# Editing a nanobody against an Aquifex aeolicus prefoldin subunit

The target is the putative prefoldin subunit alpha from Aquifex aeolicus.

Target sequence: MAEEKKEVQKTPEQKMDELNRQLRGYMANIEALRAEISVINQSITDLRTAEATLRSLKELGKGKEVLIPVGATAQIKAKSEGVDEVIMSIGTGISAVMSYDEAVDRIRKEIAALEALRRALEEAIADLYNKIEELLEEVRKVGQEEAKK

Starting nanobody, numbered sequentially along the chain: QVQLQESGGGLVQAGGSLRLSCTTSGRTSSIKVISWFRQAPGEEREFVGAILPQFGTTYYADSVKGRFTISRDNAKNTFYLQMNSLKTEDTAVYYCAAGQTVRVGIRADAYKYWGQGTQVTVSS

Co-folded model of the target and the binder:
């Protein structure tokens, strides 16, 4: 089979098959991006819960009774040592001890970072929908050319 | 295990352009995000921009948006930071970093893999 350097004419069926492959690719990318956004939303929710819990523990005060979850179905009673120091995960399996104010500041910065990332992924999805729109117009053109025959 | 190496830094006049390269090796299929950071003396590392290789998505800090562009070569081993309309405040050591989850985002302390850095100096 000789490969020519000049333009190779495609049949309408070959053009349609190529367009359909591209469409499926764009749709798969949208699905994958939505899955990443779902994970990001979960992370934001968890961080907001952590901030609210730290605030509540600070308002409650040191030495007060709290309930500690044991798995999903049970709790035990404990006394809070307060939140003057908070043990924070800082990535890569490492934790650091920091003040309440430092911990809340880090949580808020992480939420902002995840929100910025989510916006970027939402923009990517919008761009893919624009590409799909362009692709569907090409599909219409191929169909119109076939109908004229 | 991912290794990163920056290159392309140097001295450039304000208003000029420079292209940095970040060459990746090792388990490169595990890379979900490549980010560029920069650090001026006495300051923390500042997020510049990122690319998600799987999607081709890019995003940038406001201070560089419209001036800097991140791209990837066809061999998939090298990422570029094209810096246009450079200003003296862009003077810094530039680092590339790699993340194995999308969630590392814009936080420098969340990235595990770093290059050695390349100096960019913008003169007036």
């Amino acid at each position: 089979m000789a490969e020519e350097k000049k333009e190779v004419q495609k049949t309408p069926e070959q053009k349609m098959d190529e367009l359909n492959r591209q469409l499926r690719g764009y749709m798969a990318n949208i699905e994958a991006l939505r899955a990443e956004i779902s994970v990001i939303n979960q992370s934001i929710t968890d961080l907001r819960t952590a901030e609210a819990t730290l605030r509540s523990l600070k308002e409650l005060g040191k030495g007060k009774e709290v309930l500690i979850p044991v798995g999903a179905t049970a709790q035990i009673k404990a006394k809070s040592e307060g939140v003057d120091e908070v043990i924070m995960s800082i990535g890569t399996g490492i934790s650091a001890v920091m003040s309440y104010d430092e911990a809340v500041d880090r949580i808020r910065k992480e939420i902002a970072a995840l929100e910025a990332l989510r916006r970027a992924l939402e923009e990517a999805i919008a761009d893919l929908y624009n590409k799909i729109e362009e692709l569907l117009e090409e599909v219409r053109k191929v169909g119109q050319e076939e109908a004229k025959k | 295990q991912v290794q990163l190496q920056e290159s392309g830094g140097g001295l450039v006049q304000a208003g000029g352009s420079l292209r940095l390269s970040c060459t990746t090796s090792g388990r490169t299929s595990s890379i979900k995000v490549i980010s560029w950071f920069r650090q001026a003396p006495g300051e923390e590392r500042e997020f510049v921009g990122a690319i998600l290789p799987q999607f081709g998505t890019t995003y940038y800090a406001d201070s560089v948006k419209g001036r800097f562009t991140i791209s990837r070569d066809n061999a998939k081993n090298t990422f570029y930071l094209q810096m246009n309309s450079l200003k003296t405040e862009d003077t810094a050591v530039y680092y590339c970093a790699a993340g194995q989850t999308v969630r590392v985002g814009i936080r420098a302390d969340a990235y595990k893999y770093w290059g050695q850095g390349t100096q960019v100096t913008v003169s007036s």

All structures and binding effects described here are predicted by computer, not measured in a laboratory.

## R103S/R107F/D109H

Binder R103 rests against target V39, R107 forms a salt bridge with target E110, and D109 has no consistent contact. Should R103S/R107F/D109H bind worse than the parent, the best design so far?

Yes, it is predicted to bind worse, so the starting design stays. The mutant cannot be placed reliably on the target, leaving the cause unclear.

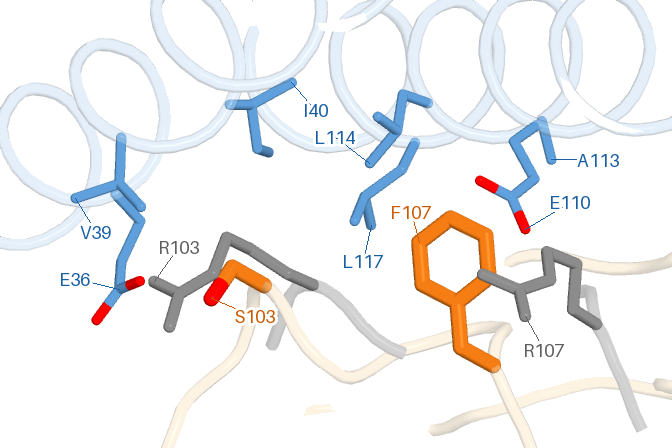
R103S and R107F near target E36, V39 and E110, with old side chains gray, new ones orange and target residues blue. The close-ups each come from a single predicted structure, whose polar contacts are dashed; some don't hold up in repeat predictions, and the text doesn't count them.

## F55L/R107H/D109H

Binder F55 touches target L33, while R107 pairs with target E110 and D109 lacks a steady partner. Does F55L/R107H/D109H give the target a stronger partner?

No, a weaker one is predicted, and it is set aside. Again no dependable arrangement emerges, so no single edit can be blamed.

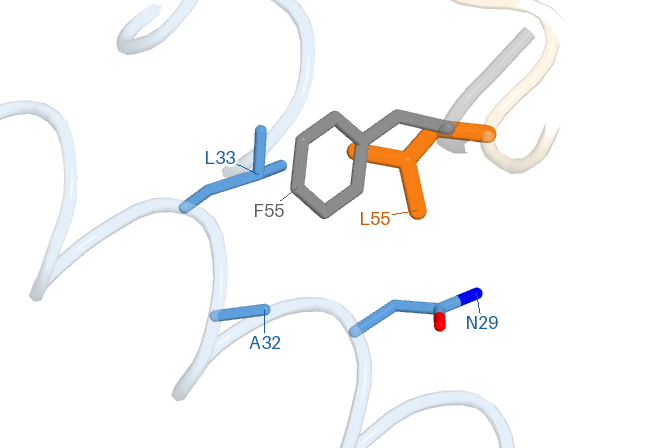
F55L beside target N29, A32 and L33.

## V102I/I106V/R107F

In the binder's CDR3 loop, V102, I106 and R107 meet target E36, A113 and E110, respectively. What is the expected outcome of V102I/I106V/R107F?

Greatly improved binding is predicted, and this mutant becomes the parent. The binder shifts: I102 adds target L117 and L121, V106 keeps A113, and F107 lies against target R106, K109 and E110. Binder R103 also gains target I40 and L114. Covering more nonpolar helix surface probably helps, though the edits share the credit.

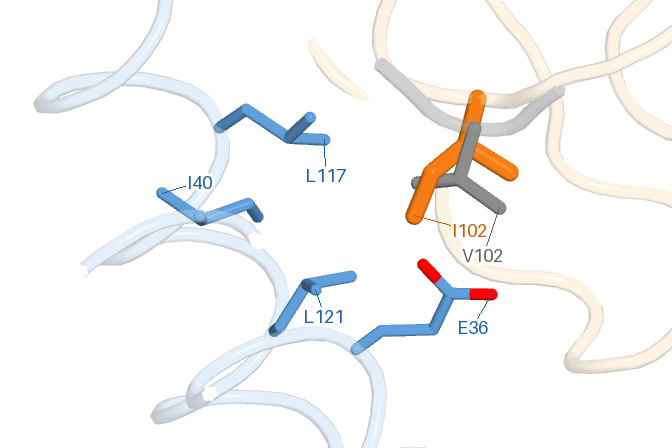
V102I among target E36, I40, L117 and L121.

## T57Y/R103M

Binder T57 now touches target A120, and R103 forms a salt bridge with target E36 while lying along V39, I40 and L114. If the binder carried T57Y/R103M, would binding get stronger?

No, it is predicted to weaken sharply, and the parent stays. M103 keeps the nonpolar contacts but loses the bridge, Y57 moves to target A124, and binder V106 leaves target A113. Depriving E36 of a polar partner may be costly, as may the bulky tyrosine.

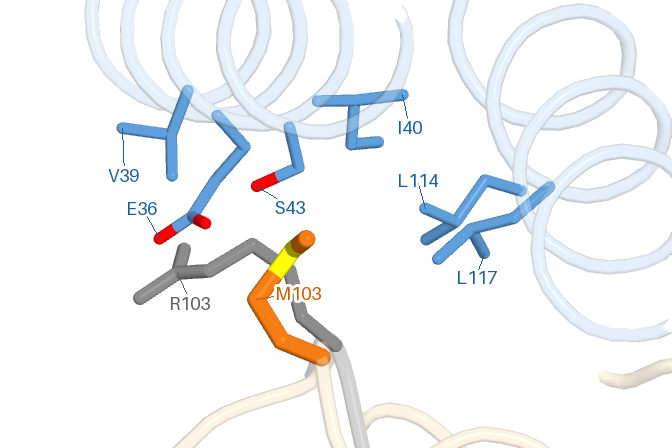
R103M near target E36, V39, I40 and L114.

## L52V/F55I

In the binder's CDR2 loop, L52 grazes target L117 and L121, and F55 covers target A32 and L33. Is L52V/F55I worse at binding than the parent?

Yes, it is modelled as worse and is dropped. V52 has no lasting contact and I55 retains only L33. Binder Q54 gains a hydrogen bond to target N29, but R103 loses target L114. The smaller side chains probably cover the helices less fully.

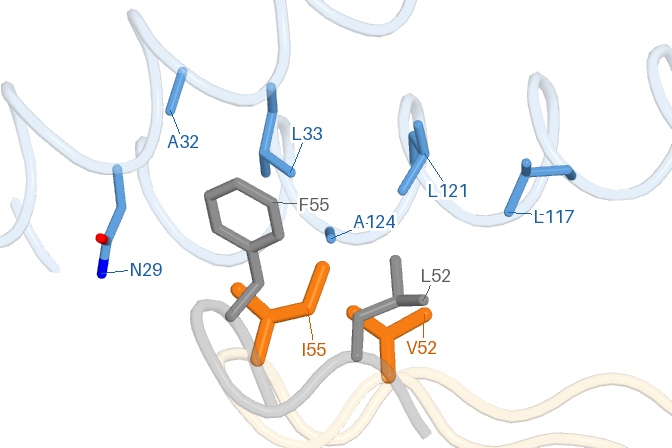
F55I and L52V with target A32, L33, L117 and L121.

## F55Y/T57R

Binder F55 sits on target A32 and L33, and T57 on target A120. Should F55Y/T57R bind worse than the parent?

No, it is expected to bind better, and both edits carry forward. Y55 spans target L33 and A124, while R57 lies along target A120 and A124 and forms salt bridges with E123 and D127. Both the ring's placement and the charge pairing could contribute, and this mutant cannot separate them.

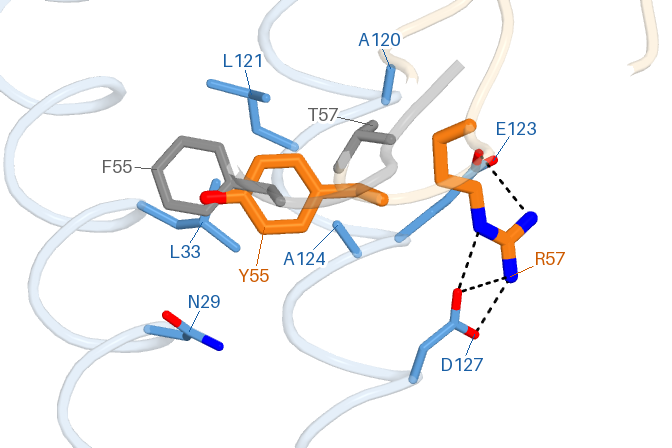
T57R and F55Y with target L33, E123, A124 and D127.

## D109H

Binder D109 now touches target I90 and forms a salt bridge with target R106. Does D109H make the nanobody a stronger partner?

Yes, a stronger one is predicted, and the edit is kept. H109 hydrogen bonds to the backbone of target I90 and fits against I90 and G91, while binder framework residue E44 takes over the bridge. Histidine seems to suit this strand. The same edit appears in two earlier rejected mutants, so its context probably matters.

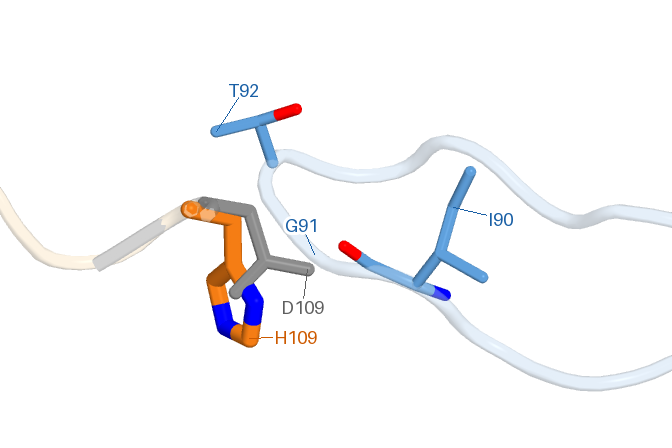
D109H beside target I90, G91 and T92, with the old binder overlaid on the new pose.

## F107W

Binder F107 leans on target E110 and L114. What should be expected of F107W?

Binding is predicted to be roughly unchanged, so phenylalanine stays. W107 keeps L114 and trades E110 for target S43, suggesting that the larger ring merely relocates contact.

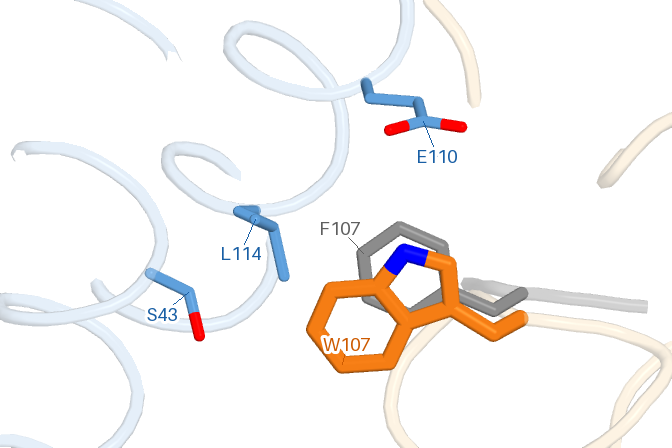
F107W near target S43, E110 and L114.

## G99D/R103S/A110S

Binder G99 and A110 make no regular contact, while R103 pairs with target E36 and touches V39. Would G99D/R103S/A110S strengthen binding?

No, computed binding stays about the same, and the parent remains. S103 hydrogen bonds to target E36 through both side chain and backbone, and touches V39 and I40. These bonds may offset the loss of the salt bridges from binder R103 and E44. D99 and S110 stay out of steady contact.

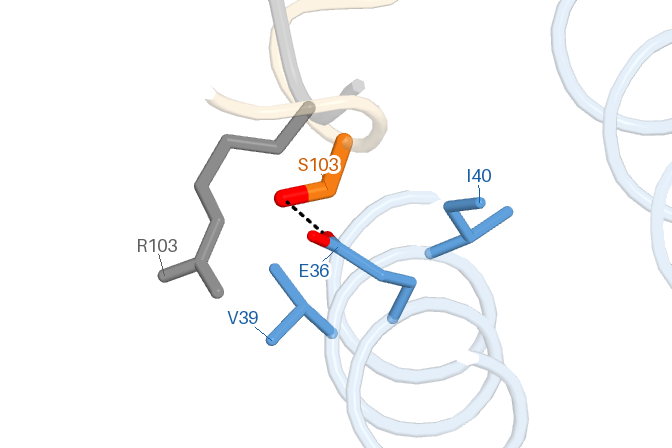
R103S beside target E36, V39 and I40.

## R103S/G105A

Binder R103 still meets target E36 and V39, and G105 only brushes target L117. Is R103S/G105A worse at binding than the parent?

No, it is predicted to be better and becomes the parent. S103 again hydrogen bonds to target E36, binder V106 gains target L117, and Y55 gains target N29. A105 has no stable contact, but alanine is less flexible than glycine and might steady the loop. Neither edit is tested alone.

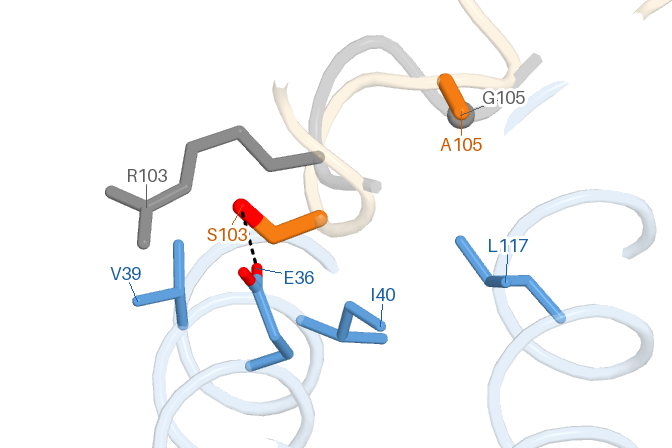
R103S and G105A with target E36, V39, I40 and L117.

## R57N/F107T

Binder R57 pairs with target E123 and D127, and F107 touches target E110 and L114. Should R57N/F107T bind worse?

No, about the same by prediction, and the parent is retained. N57 touches target A120 and A124 without salt bridges, and T107 keeps only E110. A new hydrogen bond from binder H109 to the backbone of target T92 may compensate.

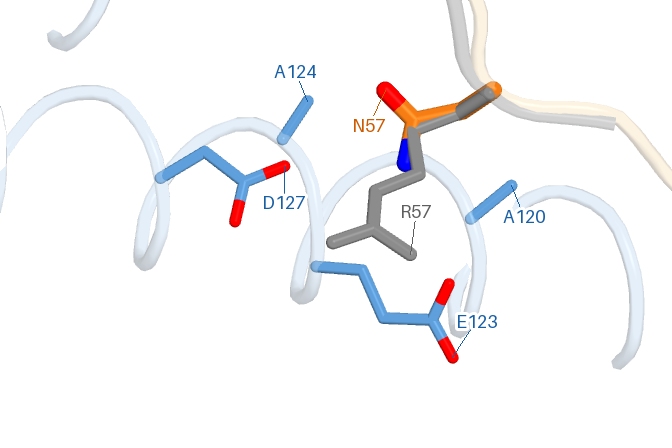
R57N near target A120, E123, A124 and D127.

## R57H/H109Q

Binder R57 bridges to target E123 and D127, and H109 rests on target G91. Does R57H/H109Q offer the target a stronger partner?

No, an equivalent one is predicted, so neither edit is adopted. H57 hydrogen bonds to both acidic residues and Q109 still meets G91, so these polar replacements appear to do similar work.

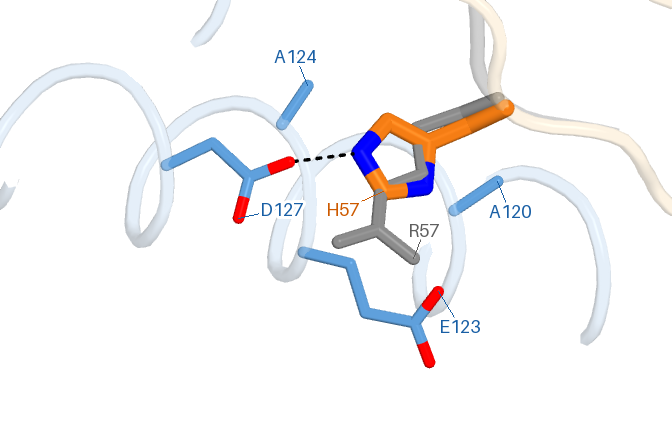
R57H with target A120, E123, A124 and D127.

## Y59W/S103W

Binder Y59 covers target A116, L117 and A120, and S103 bonds to target E36 beside V39 and I40. What is the likely outcome of Y59W/S103W?

Greatly diminished binding is predicted, and the mutant is discarded. W59 loses A116, while W103 keeps a hydrogen bond to E36 but loses the backbone bond and I40. Binder E44 and F47 also part from target R106 and A113. The large rings may keep the binder from seating closely, though either could be responsible.

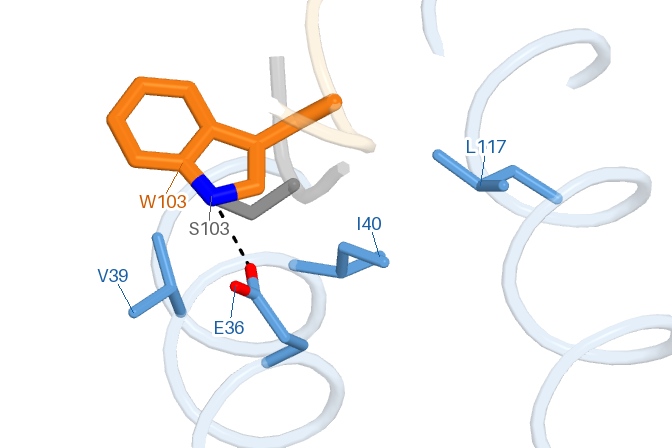
S103W among target E36, V39, I40 and L117.

## P53V/R57N

Binder P53 has no persistent contact, while R57 engages target E123, A124 and D127. With P53V/R57N, would binding get stronger?

No, modelled binding stays about level, and the parent stands. V53 finds no steady partner and N57 keeps only A124. Binder L52 gains target A120 and L121, perhaps balancing the losses.

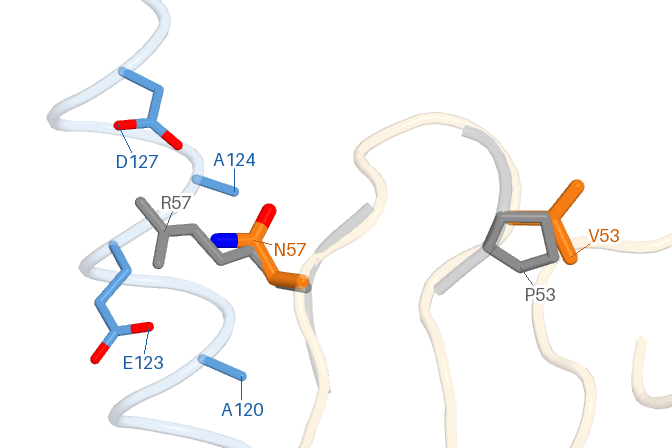
R57N and P53V with target A120, E123, A124 and D127.

## R57H

Binder R57 lies on target A124 and forms salt bridges with E123 and D127. Is R57H alone worse at binding than the parent?

No, the two are predicted to be comparable, and arginine stays. H57 still touches target E123 and A124 and hydrogen bonds to D127, suggesting that the salt bridges are dispensable.

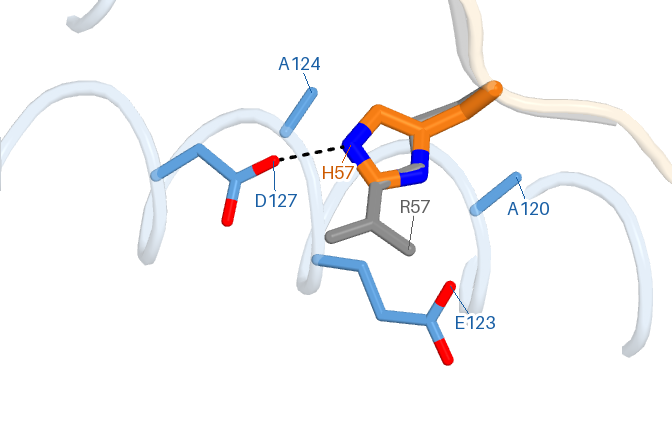
R57H beside target E123, A124 and D127.

## What does this target want from a binder?

The best design carries F55Y/T57R/V102I/R103S/G105A/I106V/R107F/D109H and is predicted to bind far better than the start, with a confidently modelled interface.

Final sequence: QVQLQESGGGLVQAGGSLRLSCTTSGRTSSIKVISWFRQAPGEEREFVGAILPQYGRTYYADSVKGRFTISRDNAKNTFYLQMNSLKTEDTAVYYCAAGQTISVAVFAHAYKYWGQGTQVTVSS

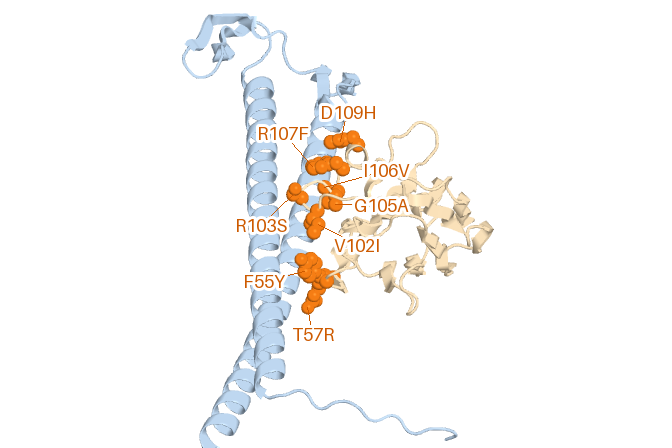
The whole final complex, with the target pale blue, the binder pale orange and side chains that differ from the start as orange spheres.

The predictions favor nonpolar coverage of the target's helices. In CDR3, binder I102 meets target L121, V106 covers target A113, L114 and L117, and F107 meets target E110 and L114, where tryptophan serves about equally. In CDR2, they favor tyrosines at 55, against target L33, A124 and L128, and at 59, against target A116, L117 and A120.

Polar side chains complete the predicted fit. Serine at binder 103, accompanied by A105, supplies hydrogen bonds to target E36. At binder 109, histidine is favored over aspartate beside the target's I90 and G91, and glutamine seems tolerated. Binder 57, facing target E123 and D127, accepts arginine or histidine, and asparagine in the combinations tried.

The predictions argue against shrinking binder 52 and 55 together, pairing tyrosine at 57 with methionine at 103, and placing tryptophans at both 59 and 103.